# Minibinder variants against the UmuC domain of DNA polymerase IV

The target is the UmuC domain of DNA polymerase IV from Clostridioides difficile.

Target sequence: IIHIDMDAFYASIEQRDNKKLKGRPVIVGGNPQSRGVVATCSYEARKFGIHSAMPSAVAYNRCPYAVFVRPRFDVYKSVSEKIRDIFYRYTDLVEPLSLDEAYLDVTKNKKNIDSSIEIAKQIKKDIFREVGLTSSAGVSYNKFLAKIASDLRKPNGLTVITEENAQDFLDKLPVNKFFGVG

Starting minibinder, 74 residues: GLLAELERVVSNFPISRAEIERIFELFQALRKTGVSQDDLDDIISFGLAFQKANEAEQRRLLARLRGIIREIRQ

The predicted pose of the binder on its target:
Amino acid sequence: IIHIDMDAFYASIEQRDNKKLKGRPVIVGGNPQSRGVVATCSYEARKFGIHSAMPSAVAYNRCPYAVFVRPRFDVYKSVSEKIRDIFYRYTDLVEPLSLDEAYLDVTKNKKNIDSSIEIAKQIKKDIFREVGLTSSAGVSYNKFLAKIASDLRKPNGLTVITEENAQDFLDKLPVNKFFGVG
Amino acid sequence: GLLAELERVVSNFPISRAEIERIFELFQALRKTGVSQDDLDDIISFGLAFQKANEAEQRRLLARLRGIIREIRQ
């Protein structure tokens, strides 16, 4: 099982499509004077403690010079479909979880590649080449561990959890902690 | 109408992934109504944030979204 999770998906699309936004704190969401929330934000903005689901007004107060960008749902959907087309080159067993996240079962793959790790590397490379965006991948023997693996090394990461090393990763997880600001 | 259906879907908790997709469909349909662009941007942003939110964040998001829907319905 491979889990693919795009890195700061909506914000990275906006930065891809407007070079003036590259390297800047970008917040995808409604007008900061409105009642809206942050859909997502760039890694530059995350350094100010900004995260998804935060009220836009609060995010503005933490970084007044961040660039607020209106969400372009049709664009995000279109990019997601291109990414899913890439997945289908490798396998028919694709389970989309959201616009930016999916499980892939590559036990039998269309490319005659014996290694799930190699398939994950090729998928990450194809997404970057064809879409211009980075992604994080987790490879494991089940969906639960694959999703944990993809979250461990963001952004642009690849993590493998095997039956032999799974306990090591589970022992290192904080029992009573949440992930912090996203 | 569309706002009544949206309110009904967001009244359930926990919300399934299928219900989240339904929320996005309703947001897209609302573009053909008299709803302001600022309200549409806010509603879409809530849906996009909700997909990745933890349970505590989801409860706060739903409360804000219900308030926005009620103001729009007046």

The target's site includes an aromatic patch (Tyr10, Phe73, Tyr76) bordered by Arg70, Pro71 and Asp74, an acidic cluster (Asp5, Asp100, Glu101), and loops around Arg35 and Ala53. The binder meets it with helices 2, 3 and 4. All structures and binding outcomes here are computed by a prediction model, not measured.

## Round 1

The binder takes glycine in place of Phe24 and lysine in place of Leu48, and ranks far worse than the start. Phe24, on helix 2, originally rests against target Phe73, while Leu48, on helix 3, sits among target Tyr10, Ala39, Phe73 and Tyr76. The variant has no reliable pose. Losing a ring and burying a charge are both plausible causes.

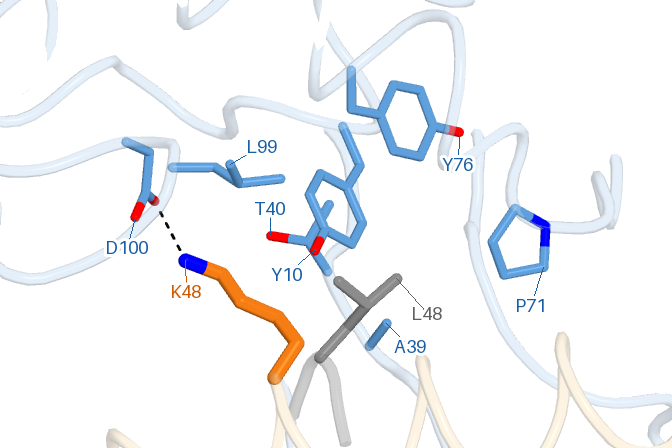
Lysine in place of Leu48 near target Tyr10, Ala39 and Tyr76, with the old side chain gray, the new one orange and target residues blue. In every panel, a dashed line is a polar contact in that particular model; the description keeps to bonds found in a majority of the models.

## Round 2

With glutamate in place of Gln37 and aspartate in place of Gly67, computed binding is essentially unchanged. On helix 3, Glu37 keeps the contact with target Arg70 and adds a salt bridge. On helix 4, Gly67 only grazes target Arg35, and aspartate finds no lasting partner. The added charge pair brings no net gain, so the start remains the running best.

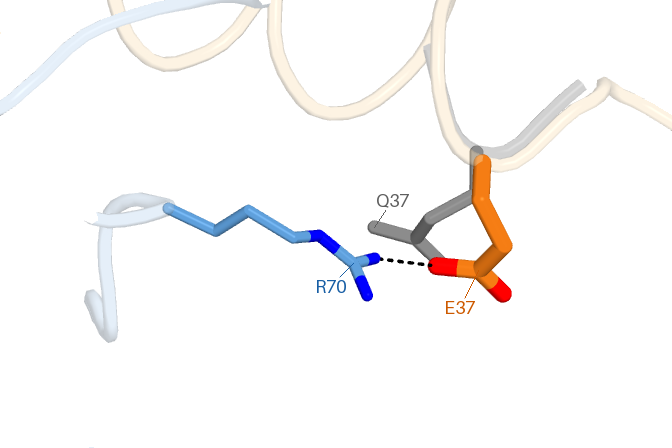
Glutamate in place of Gln37, with target Arg70.

## Round 3

Helix 3 receives valine in place of Ile44 and tyrosine in place of Phe46, and the modelled interface improves. Val44 retains the contact with target Pro71 and also meets Phe73. Tyr46 stays against target Val37 and trades packing on Gly36 for a hydrogen bond to the Arg35 backbone. Nearby, binder Asp42 leaves target Ser34 and Gly36 for Asn31 and Arg35. Either substitution could account for the gain, and both are carried forward.

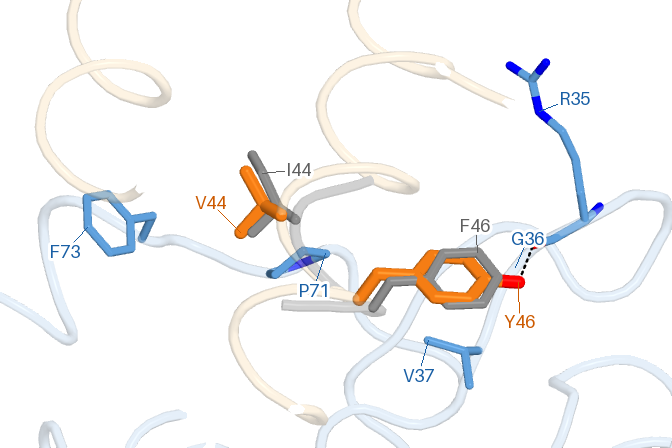
Valine in place of Ile44 and tyrosine in place of Phe46, with target Arg35, Val37, Pro71 and Phe73.

## Round 4

Glutamate in place of Arg31, on helix 2, ranks about level with the running best. The salt bridge to target Asp74 disappears, while binder Arg17 gains a contact with target Pro96. This suggests that the bridge is dispensable or easily compensated. The running best keeps its arginine.

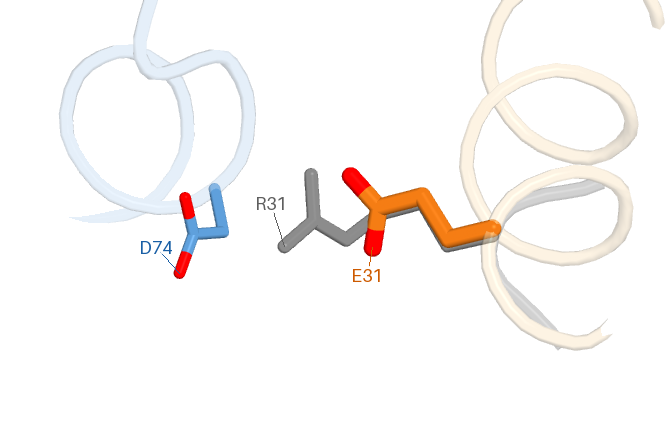
Glutamate in place of Arg31, with target Asp74.

## Round 5

Leucine in place of Glu21, together with proline in place of Asp41, is computed to be unfavorable. Position 21, on helix 2, has no lasting target contact either way. Asp41 lies against target Arg70 and Pro71 and pairs with the arginine's charge, whereas proline merely brushes Arg35. The pose shifts, and binder Phe24 and Gln28 lose their packing against target Phe73. Besides removing the salt bridge, proline may distort helix 3. Neither substitution is kept.

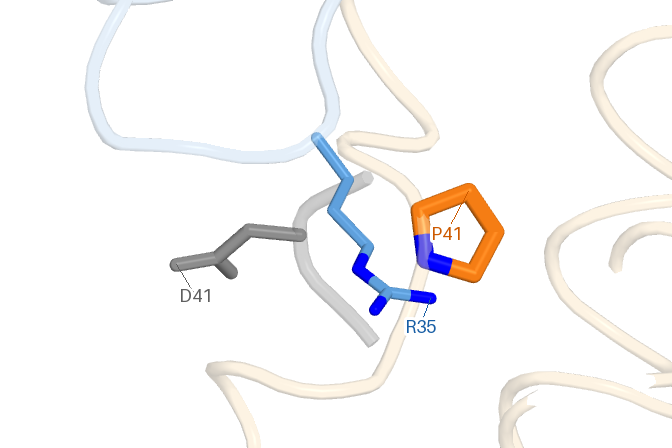
Proline in place of Asp41 near target Arg35, with the old binder laid onto the new pose.

## Round 6

With glutamine in place of Glu71, on helix 4, computed binding goes up. A salt bridge to target Arg35 becomes a hydrogen bond. Binder Asp42 lets go of target Asn31 and Arg35, while binder Arg64 gains a hydrogen bond to the Arg35 backbone and packing against target Pro55. A neutral partner may let this target loop settle better against helix 4. The variant becomes the running best.

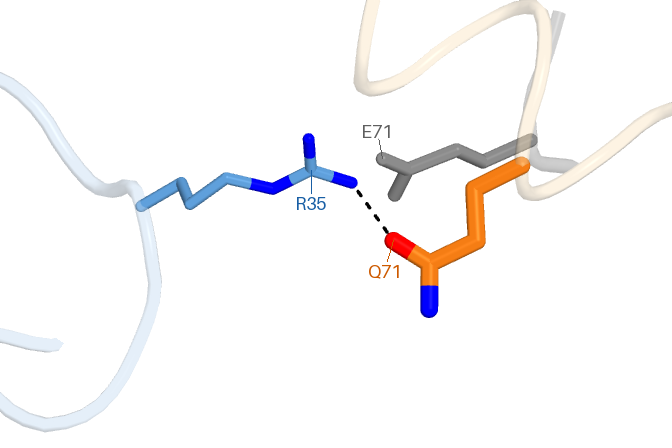
Glutamine in place of Glu71, with target Arg35.

## Round 7

The design with glycine in place of Arg31 and arginine in place of Ala49 ranks far worse. Gly31 gives up the bridge to target Asp74. Ala49, on helix 3, lightly touches target Val37, Val38, Ala39 and Ala53; arginine bonds to Ser52 and presses on it and Ala53. However, binder Val44, Leu48 and Arg64 lose contact with target Phe73, Ala39 and Pro55, respectively. The bulky arginine may wedge the surfaces apart, and glycine may weaken helix 2. Both are dropped.

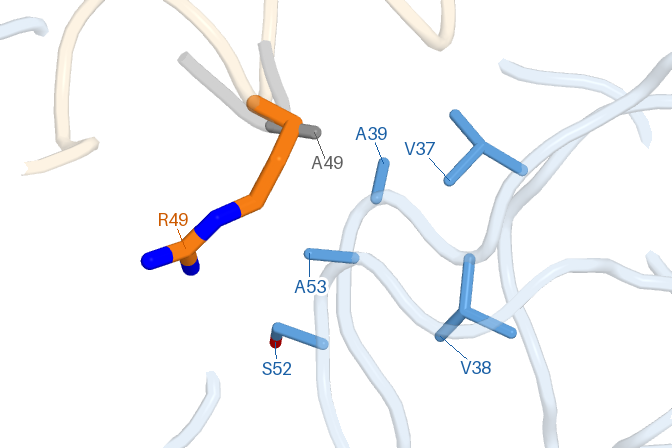
Arginine in place of Ala49, with target Val37, Ala39, Ser52 and Ala53.

## Round 8

With isoleucine in place of Leu48 and glycine in place of Ala53, the modelled interface deteriorates. Ile48 still reaches target Tyr10 and Ala39 but misses Phe73 and Tyr76, and binder Ser45 loses its hold on target Gly29 and Gly30. Binder position 53, in a loop, makes no persistent contact in either form. Leucine's shape probably fills the aromatic patch better, though a looser loop could contribute. The running best stands.

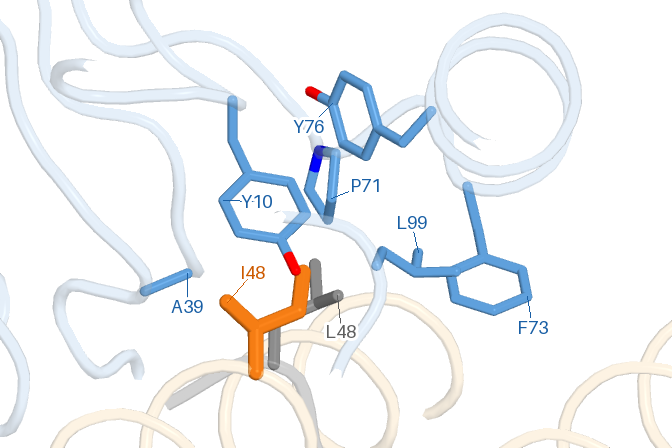
Isoleucine in place of Leu48, with target Tyr10, Ala39, Phe73 and Tyr76.

## Round 9

The binder takes proline in place of Ala53 and aspartate in place of Leu61, and computed binding goes down sharply. Leu61, on helix 4, covers target Val37 and Ala53, a nonpolar surface poorly suited to a carboxylate. Proline may also strain the binder's loop. The variant cannot be placed with confidence, so these explanations are tentative, and it is set aside.

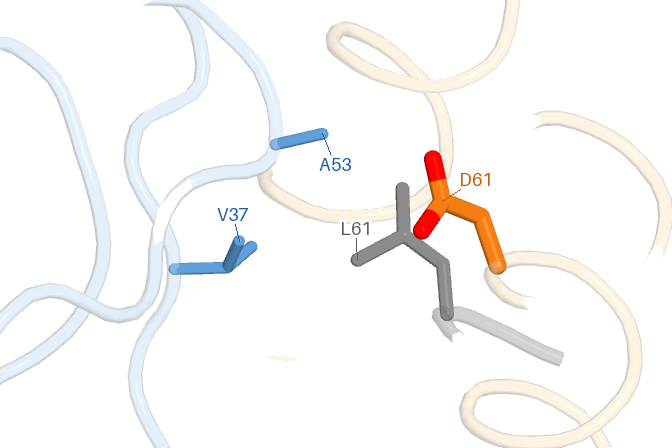
Aspartate in place of Leu61, with target Val37 and Ala53.

## Round 10

Methionine in place of Arg64 and leucine in place of Ile68, both on helix 4, are together computed to be strongly unfavorable. Met64 touches target Val37 but gives up the Arg35 backbone bond and the Pro55 contact. Leu68 lies against target Arg35, as isoleucine does. Binder Asp42 gains loop contacts, but Val44, Ser45 and Leu61 each lose some of their grip. The missing hydrogen bond donor is a likely factor, and the pair is not retained.

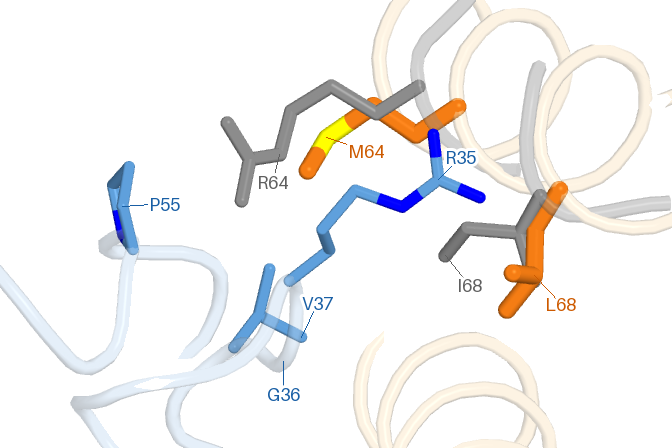
Methionine in place of Arg64 and leucine in place of Ile68, with target Arg35, Val37 and Pro55.

## Round 11

Histidine in place of Arg31, paired with lysine in place of Leu48, ranks far worse. The original residues engage target Asp74 and the aromatic patch, respectively; the variant yields no dependable pose and is discarded. Lys48 is shared with round 1, which points to a charge in the patch as the problem, although it is never tested alone.

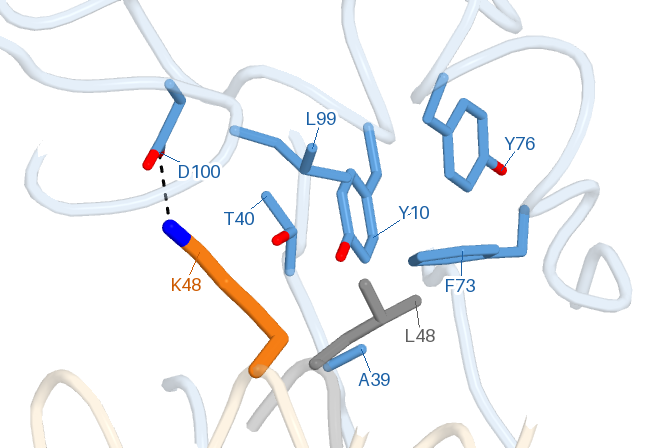
Lysine in place of Leu48, with target Tyr10, Ala39, Phe73 and Tyr76.

## Round 12

Tyrosine in place of Phe27, paired with asparagine in place of Asp42, ranks better. On helix 2, either ring leans on target Phe73. On helix 3, Asp42 only skims the target loop from Gly30 to Gly36, whereas Asn42 forms a hydrogen bond with Ser34. Binder Gln71 loses its bond to target Arg35. An amide can both donate and accept hydrogen bonds, which may suit this loop, but the tyrosine could also contribute. Both enter the running best.

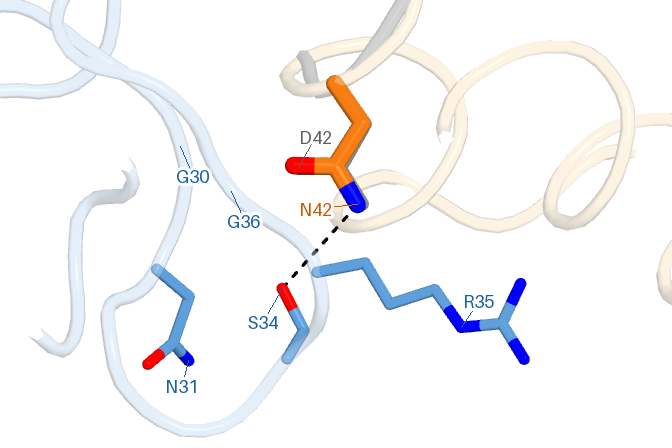
Asparagine in place of Asp42, with target Gly30, Asn31, Ser34, Arg35 and Gly36.

## Round 13

With lysine in place of Gln28 and isoleucine in place of Leu61, computed binding goes down. Lys28, on helix 2, stays against target Phe73 but lacks glutamine's hydrogen bond to Asp74. Ile61 loses target Val37 and scarcely reaches Ala53. Either loss could explain the result, and neither substitution is kept.

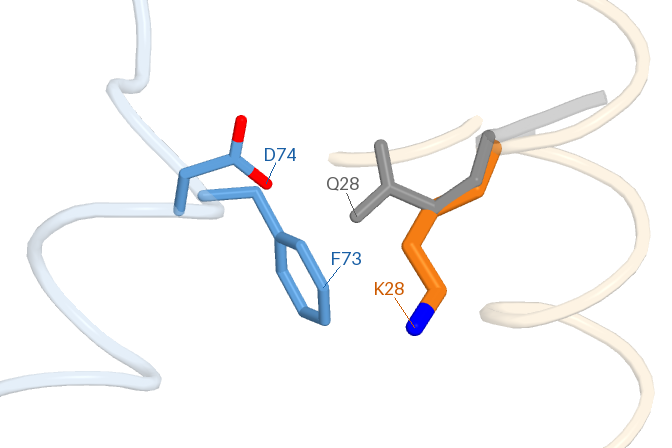
Lysine in place of Gln28, with target Phe73 and Asp74.

## Round 14

The combination of tyrosine in place of Arg31 and valine in place of Asn54 is computed to be unfavorable. Tyr31 forfeits the bridge to target Asp74, and binder Gln51 loses its bond to the target Leu99 backbone. Binder loop position 54 has no stable contact before or after. Since round 4 tolerates losing the bridge, the contacts do not clearly explain this result. The running best is unchanged.

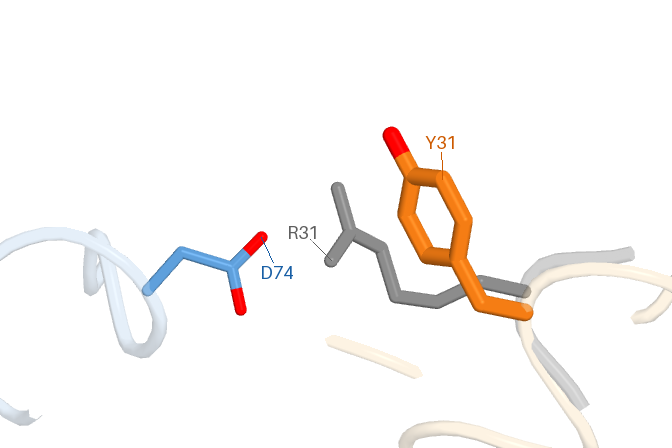
Tyrosine in place of Arg31, with target Asp74.

## Round 15

Given aspartate in place of Asn42 and methionine in place of Arg64, the modelled interface deteriorates. Asp42 loses the bond to target Ser34, and Met64 keeps neither arginine's bonds to the target Arg35 and Gly36 backbone nor its Pro55 contact. New interactions, including a salt bridge from binder Asp39 to target Arg35, apparently do not compensate. Both substitutions are dropped.

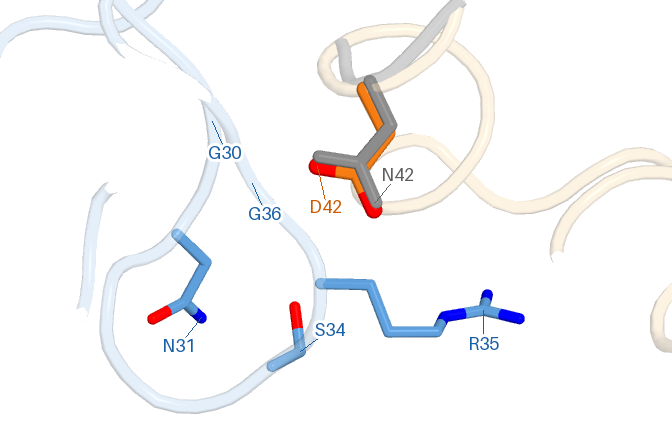
Aspartate in place of Asn42, with target Gly30, Asn31, Ser34, Arg35 and Gly36.

## What the predictions favor

The overall best comes from round 12 and ranks far better than the start, with a confidently predicted interface. It carries Tyr27, Asn42, Val44, Tyr46 and Gln71.

Final sequence: GLLAELERVVSNFPISRAEIERIFELYQALRKTGVSQDDLDNIVSYGLAFQKANEAEQRRLLARLRGIIRQIRQ

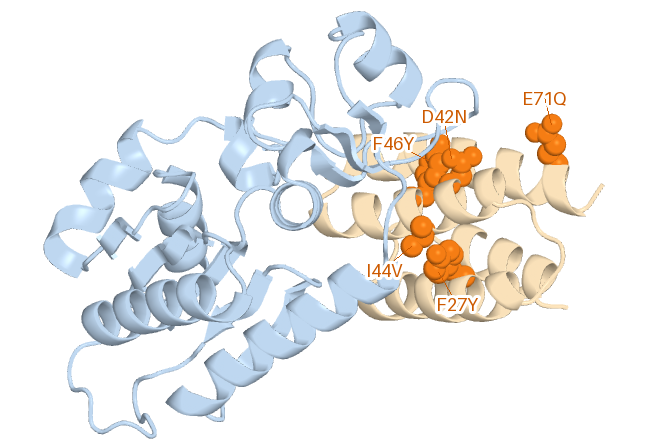
The final complex, with the target pale blue, the binder pale orange and side chains that differ from the start as orange spheres.

The predictions favor a closely fitted nonpolar center: binder Leu48 in the aromatic patch, Phe24, Tyr27 and Val44 around target Phe73, and binder Leu61 over target Val37 and Ala53. Along the target's Arg35 loop, they favor hydrogen bond donors at binder positions 42, 46 and 64, and glutamine over glutamate at 71, the only gain isolated to one substitution. Binder Gln28, Asp41 and Lys52 supply polar partners for target Asp74, Arg70 and the acidic cluster, respectively, though Lys52 is never varied.

Paired substitutions suggest avoiding charge or beta branching at binder positions 48 and 61, bulk at 49, methionine at 64, and glycine or proline within the contacting helices. An extra salt bridge does not by itself promise better computed binding.